# Fitting a nanobody to the helices of a bacterial thermonuclease

How do you grip a surface where oily side chains sit among charged ones? Covering the hydrocarbon is favorable, but stripping water from a nearby glutamate or arginine is costly unless it finds a new partner. That is the problem posed by the helices and loops of our target, a bacterial thermonuclease family protein.

Here is the target: MDEFLYHYEARLVSVYDGDTIRVDLSLGFNIWQLNKPIRLYGIDTPELRGVEREQGLVVRDIVEQRLRQADRLIIETHKDSTGKYGRLLGTVHYRVAEQWHNLNQELLDEGLAAAYLE

And here is our starting nanobody: QVQLVETGGGLVQAGGSLRLSCAASGSTSSLIFMGWFRQAPGKEREFVATINLRRGKPYYADSVKGRFTISRDNGKNMVYLQMHSLKPEDTAIYYCAAAEYDRAAGAFRFKYWGQGTQVTVSS

Here is the predicted structure of the unmutated complex.
């Protein structure tokens, strides 16, 4: 039963960096929250500034490419608390070729992100 | 302590091909990514391609996808960038880079860099 809660159809708006994206979230009944910032739950990716810039560019490009090819996007939101900067914490699920993928886990498994414990 | 040496740069006409090579020496067992960045005059350095050394998985910037192929030779600590269908906008200094996990940052970091090799694509 609980697996049907906290999962929202979404449309990609933009990718800011490897662990922060913006989406339009469907609330059902043709109601949408627009341009919502989503922080990828449980992971940390390199910053786009300073000494981390080069690795940050790599991860951002990968995230954008994967989410752009998806025909469906679902945000699994975590805990009702917002992140430190007022962003929703989420696991990003995307579908390509009728297969669902967990973006957060893929970035961890590929060495592109580190685990982030809160 | 890793040294990276690039070879294979040069002058080529638009539509042509080049192959860049990067040899890694030193304490290479800690490396998790090797790849290529490039910098054109007056621009910031940009990502081109990288390969996960443990999984063998390649990653490409959108601007080079389908035209460039990154590969590795595990036995020689070598990484190659095969470039096809070159365009004048590909003109840049190409830098080999290698990344380790940085415990202080909690992330991978391109810590080692080659001297760069010039690629010039004439129209």
């Amino acid at each position: 039963m609980d697996e049907f809660l906290y999962h929202y159809e979404a449309r990609l708006v933009s990718v800011y960096d490897g662990d922060t994206i913006r989406v339009d979230l469907s609330l059902g009944f043709n109601i949408w929250q627009l341009n919502k910032p989503i922080r990828l739950y449980g992971i940390d990716t390199p910053e786009l500034r300073g000494v981390e810039r080069e690795q940050g560019l790599v991860v951002r490009d990968i995230v954008e490419q994967r989410l752009r090819q998806a025909d469906r996007l679902i945000i699994e939101t975590h805990k009702d608390s917002t992140g430190k900067y007022g962003r929703l914490l989420g696991t990003v699920h995307y579908r390509v070729a009728e297969q669902w993928h967990n973006l957060n886990q893929e970035l961890l498994d590929e060495g592109l992100a580190a685990a982030y414990l809160e | 302590q890793v040294q990276l040496v690039e070879t294979g740069g040069g002058l080529v006409q638009a539509g042509g091909s080049l192959r860049l090579s990067c040899a890694a020496s030193g304490s290479t067992s800690s490396l998790i990514f090797m790849g290529w960045f490039r910098q054109a005059p007056g621009k910031e350095r940009e990502f081109v391609a990288t390969i996960n050394l443990r999984r063998g998985k390649p990653y490409y910037a959108d601007s080079v996808k389908g035209r460039f192929t990154i590969s590795r030779d595990n036995g020689k600590n070598m990484v190659y960038l095969q470039m096809h269908s070159l365009k004048p906008e590909d003109t840049a200094i190409y830098y080999c880079a290698a990344a380790e996990y940085d415990r202080a940052a909690g992330a991978f970091r391109f810590k080692y860099w080659g001297q760069g090799t010039q690629v010039t694509v004439s129209s």

Every structure and binding outcome here is a computer prediction, not a measurement. Numbering runs sequentially along each chain, with no antibody scheme. Each candidate changes the binder, building on the incumbent, our best design so far.

## The CDR2 and CDR3 contacts

We begin with Y59→L + F110→L. Y59, in CDR2, lies against target I62 and L112 and hydrogen-bonds to E110. F110, in CDR3, covers target E54, Q55 and V58, with a backbone hydrogen bond to Q55. This candidate's predicted affinity sinks far below the incumbent's. No reliable pose emerges. Leucines may be too small to replace these rings, but we cannot apportion the blame.

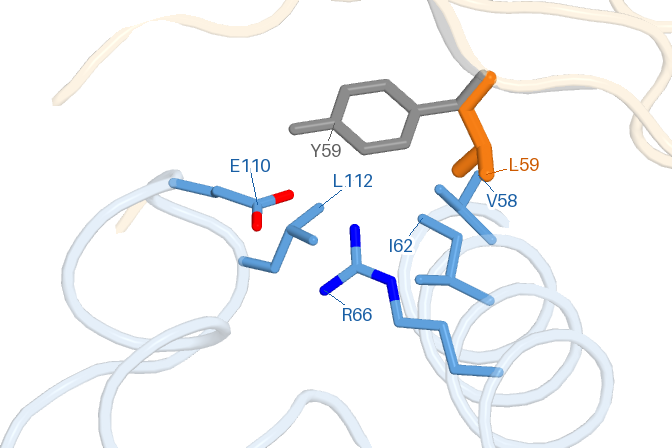
Y59→L overlaid on the earlier pose, with the old side chain gray, the new one orange, and target residues, including I62, E110 and L112, blue. Here and below, any dashes link polar atoms that lie close in one sampled model; the text counts only contacts that most of the models share.

Next comes K57→Y + F108→E. K57, in CDR2, touches target E110 and sits near R66, another positive charge. F108, in CDR3, nestles among target P46, Q55, V59 and L112. With this pair, the design is expected to rank far below the incumbent as a binder. Its placement is uncertain. Burying a carboxylate among mostly nonpolar neighbors is a plausible cause, though the tyrosine may contribute.

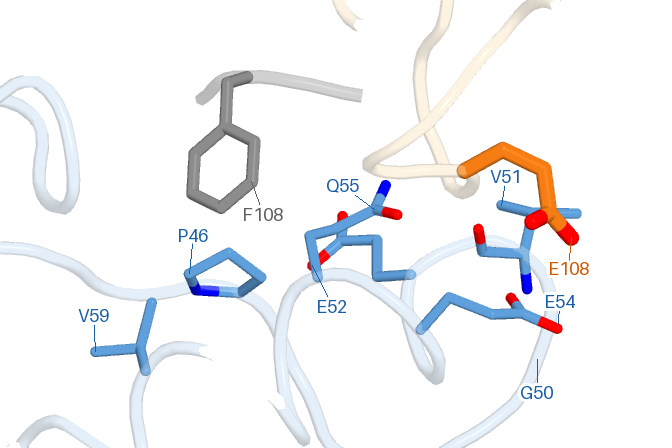
F108→E overlaid on the earlier pose, near target P46, Q55 and V59.

Now take F110→Y alone, on the ring covering target E54, Q55 and V58. This is predicted to leave the nanobody binding far less tightly. We have no dependable contacts to inspect, but the only addition is a hydroxyl, so perhaps it lacks room or a partner against this helix.

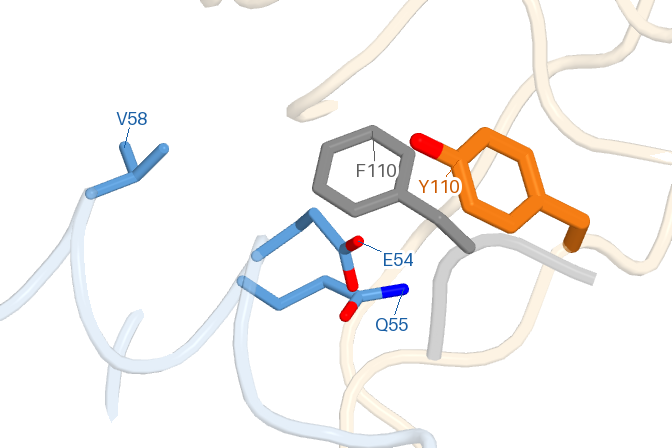
F110→Y beside target E54, Q55 and V58.

What about Y59→K? The tyrosine spans target I62 and L112 and reaches the acidic E110. If lysine is introduced, the modelled verdict is severe impairment. The binder finds no convincing position. Lysine could in principle pair with the glutamate, but a flexible chain probably substitutes poorly for a broad ring.

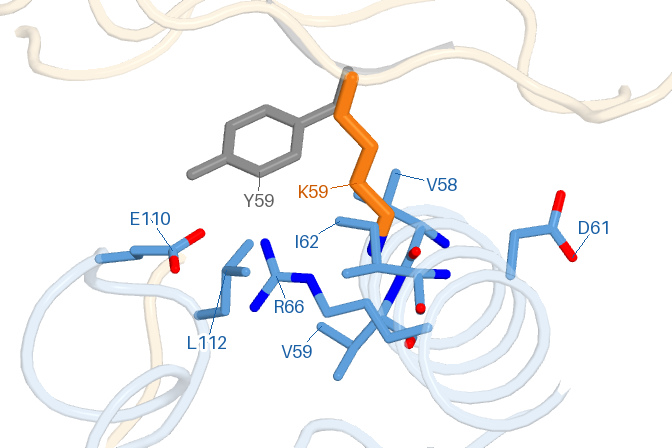
Y59→K overlaid on the earlier pose, among target I62, R66, E110 and L112.

Y59→T puts a short, hydroxyl-bearing residue in place of that same contact with target I62, L112 and E110. After this change, the binder shows a large loss in computed affinity. Again the pose is unresolved. Threonine presumably offers neither tyrosine's reach nor its surface.

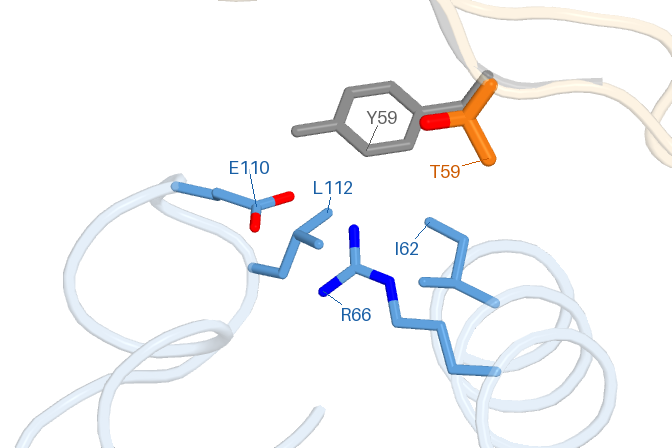
Y59→T overlaid on the earlier pose, with target I62, R66, E110 and L112.

Back in CDR3, consider F108→P + F110→L. Between them, these rings cover target P46, L112 and the helix face from E54 to V59. The candidate's expected affinity falls well below the incumbent's. No trustworthy complex forms. Lost aromatic surface could explain that, as could proline's constraint on the loop.

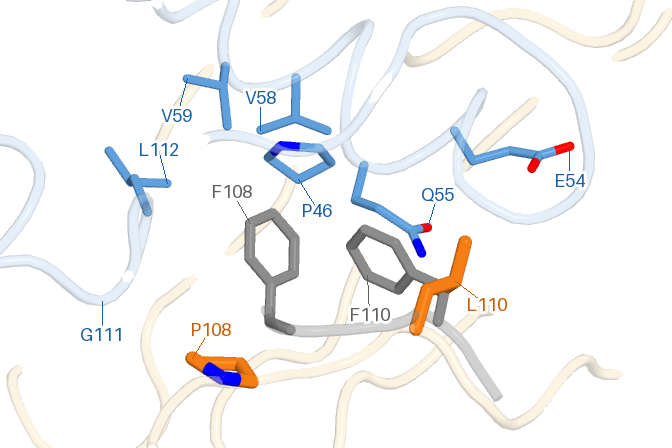
F108→P + F110→L overlaid on the earlier pose, facing target Q55, V58, V59 and L112.

## Around the target's loops

Our next candidate is Y101→P + F108→L. Y101, in CDR3, only grazes target A114, while F108 contacts target P46, Q55, V59 and L112. With these changes, predicted binding ranks far beneath the incumbent's. The docking is unclear. Leucine may underfill the ring's space, or proline may reshape CDR3.

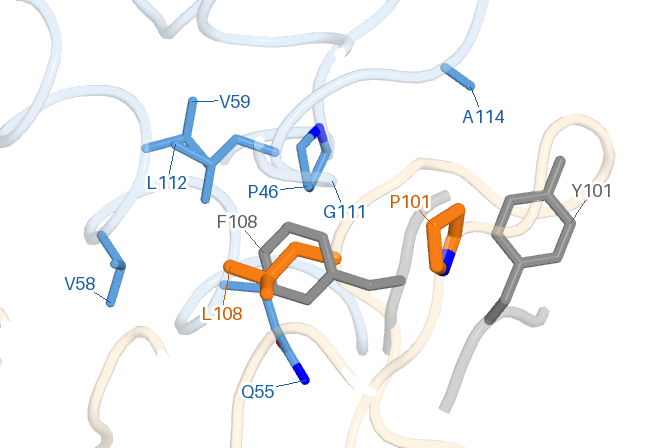
Y101→P + F108→L near target P46, V59, L112 and A114.

Now try K57→I + A107→F. K57 rests on target E110, close to R66, and A107, in CDR3, just brushes target P46. The pair is predicted to leave the nanobody binding far more tightly, and it becomes the incumbent. I57 keeps the contact with target E110 without bringing a positive charge near R66. F107 spreads across target T45, P46, E52 and A114. Less repulsion and more buried surface may both help, but neither is tested alone.

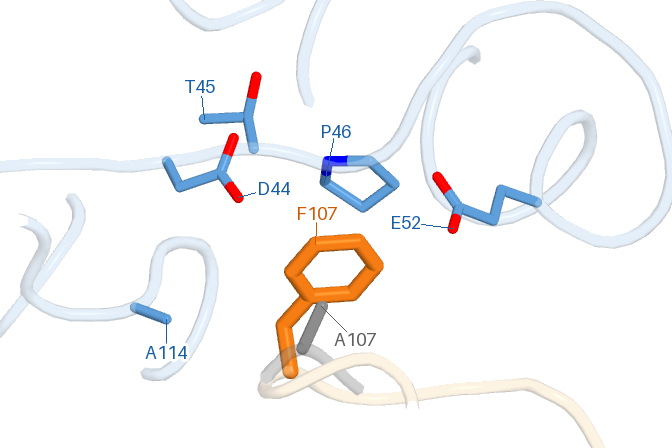
A107→F among target D44, T45, P46, E52 and A114.

On that background comes N52→S + F108→L. N52, in CDR2, hydrogen-bonds to the backbone of target E110, and F108 now meets target Q55, V59 and L112. If both are replaced, the computed verdict is a major impairment. No pose is credible. Leucine at 108 recurs in an unfavorable pair, which casts suspicion on it without isolating it.

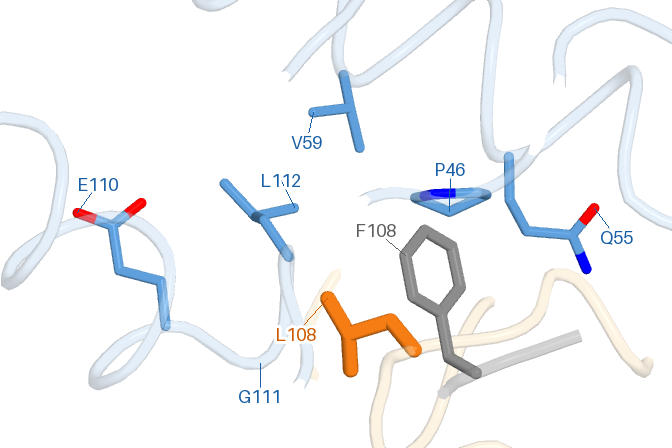
F108→L with target P46, Q55, V59 and L112.

Consider F108→M + R109→H. Both CDR3 residues lean on target Q55, and the ring also reaches V59 and L112. After these changes, the binder shows a steep drop in predicted affinity. M108 touches target Q55 and V58 and makes a backbone-to-backbone hydrogen bond with G111, but gives up V59 and L112. H109 only skims target V51 and Q55. The loop probably bridges helix and loop less well.

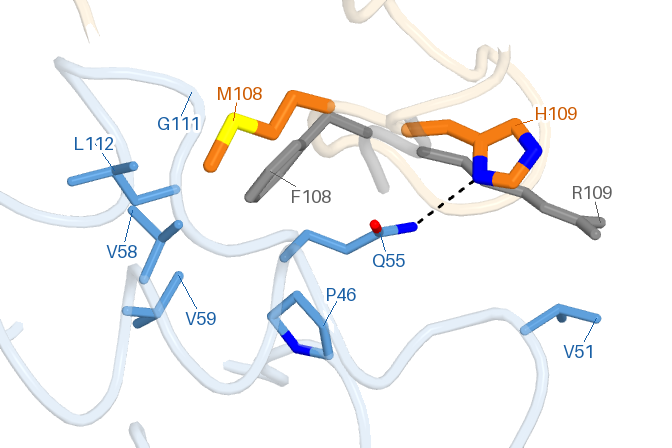
F108→M + R109→H near target V51, Q55, V58, G111 and L112.

## The CDRs facing target residues 109 to 112

Next is R55→F + Y59→F. R55, in CDR2, hydrogen-bonds to the backbone of target D109, and Y59 still engages target I62, L112 and E110. This candidate's modelled affinity sinks far below the incumbent's. F55 finds no lasting contact, and F59 retains only target I62. Stripping polar groups from both positions may suit this charged edge poorly, though either change could dominate.

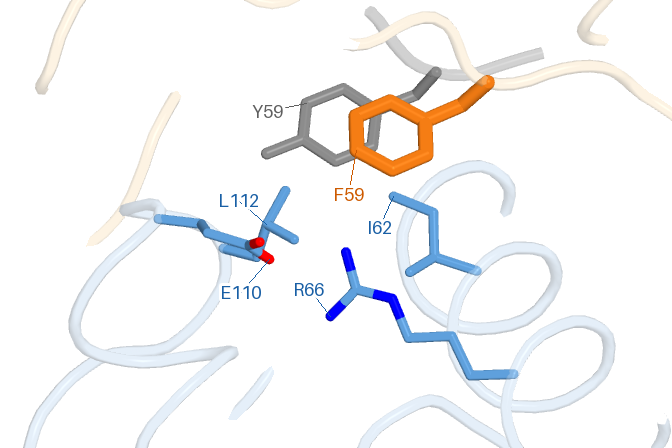
Y59→F beside target I62, R66, E110 and L112.

With F33→T + R109→H we bring in CDR1. F33 lies over target G111 and L112, and R109 against target Q55. The design is expected to rank far below the incumbent as a binder. We get no firm placement. Threonine may leave the target's loop uncovered, but the histidine is also a suspect.

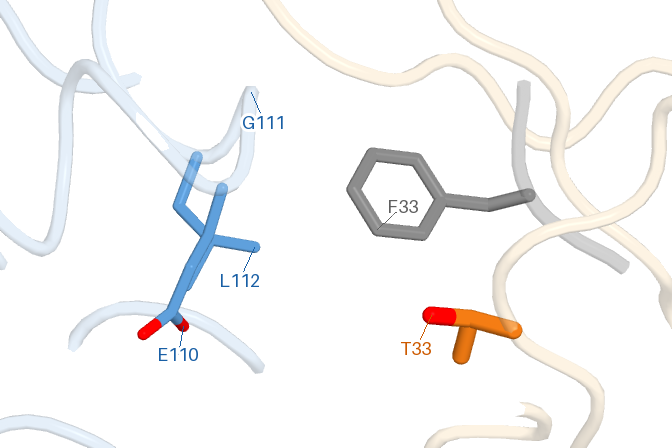
F33→T facing target E110, G111 and L112.

How about A99→S, at a CDR3 position with no persistent target contact? This is predicted to leave the nanobody binding about as tightly, so the incumbent stays. Serine does not engage the target either, which probably explains the indifference.

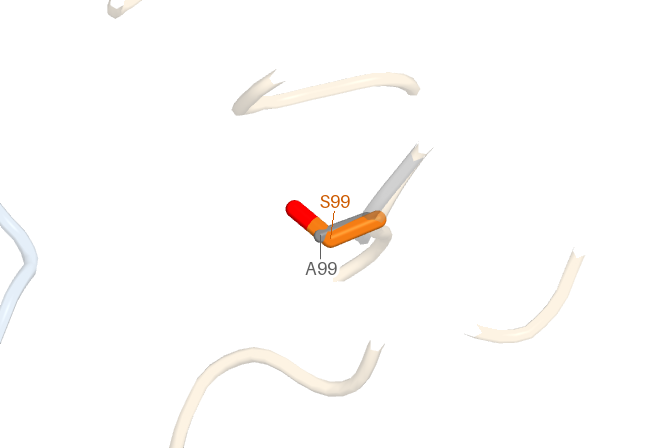
A99→S, with no target residue near enough to draw.

Now take R55→K + A105→L. R55 bonds to the backbone of target D109, and A105, in CDR3, scarcely reaches target E52. If both changes are introduced, the predicted verdict is improvement, and we carry them forward. K55 trades the backbone bond for contact with target E110, while L105 settles against target E52. Lysine may suit its acidic neighbor, and leucine may cover the hydrocarbon stem of a glutamate. We cannot separate their contributions.

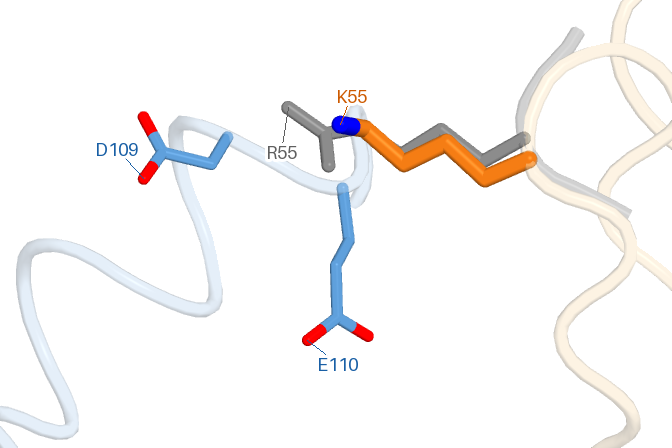
R55→K beside target D109 and E110.

Then there is N52→D, replacing the amide that hydrogen-bonds to the backbone of target E110. After this change, the binder shows a gain in predicted affinity and becomes the incumbent. Yet D52 loses that bond and puts a negative charge near the same glutamate, so its own contacts do not explain the gain. Elsewhere, binder R54 takes up a hydrogen bond to that backbone, binder F33 trades target G111 for I62, and binder F47 gains target L57. Binder I57 loses its contact with target E110, and Y59 its hydrogen bond there. The benefit may come from this wider resettling.

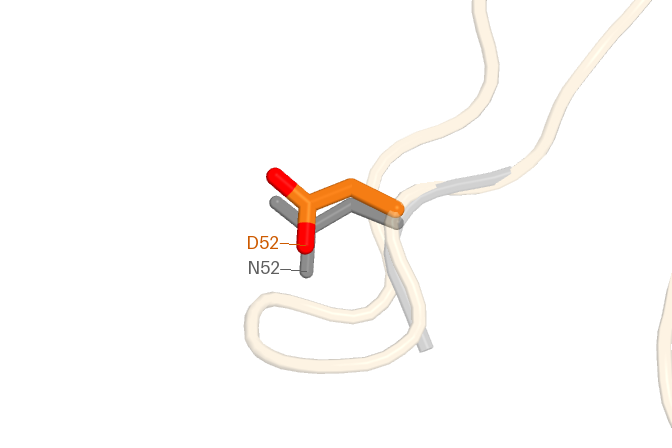
N52→D with the old binder overlaid on the new pose and no target residue near enough to draw.

## The whole interface

Our best design carries N52→D + R55→K + K57→I + A105→L + A107→F, and its predicted binding is far better than the starting nanobody's.

Here is its sequence: QVQLVETGGGLVQAGGSLRLSCAASGSTSSLIFMGWFRQAPGKEREFVATIDLRKGIPYYADSVKGRFTISRDNGKNMVYLQMHSLKPEDTAIYYCAAAEYDRALGFFRFKYWGQGTQVTVSS

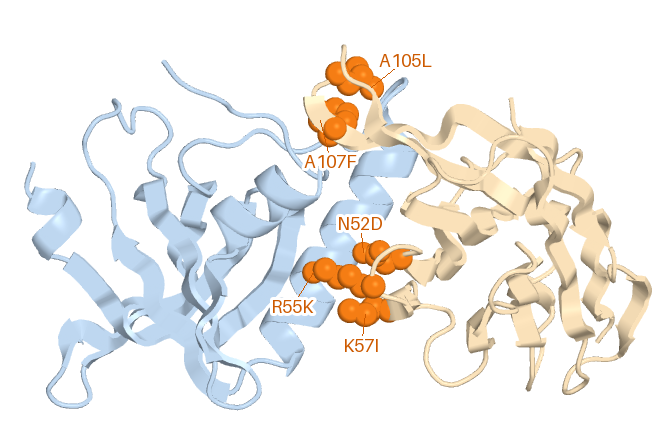
The final complex, with the target pale blue, the binder pale orange, and side chains that differ from the start as orange spheres.

So what does this target want? The predictions favor an aromatic center. In the confidently modelled final complex, binder F108 and F110 cover the target helix around Q55 and V58, binder F33 and Y59 meet target I62, and binder F107 reaches target P46 and L112. The framework joins in: F37 and W113 lie against target E54, F47 covers target L57 and V58, and E44 and R45 form salt bridges with target R53 and E54.

Around that center, the predictions favor larger hydrophobic side chains at binder positions 105 and 107, isoleucine at 57, and lysine at 55, which ends up in a salt bridge with target E110. Each of those arrives as half of a pair. Only aspartate at 52 earns its place alone, apparently indirectly.

What they disfavor is disturbing the rings. Lysine or threonine at binder position 59 is costly by itself, as is even an added hydroxyl on F110, and every pair that replaces F108 or F33 fares badly. On these predictions, you keep the aromatic center intact and look for gains around its rim.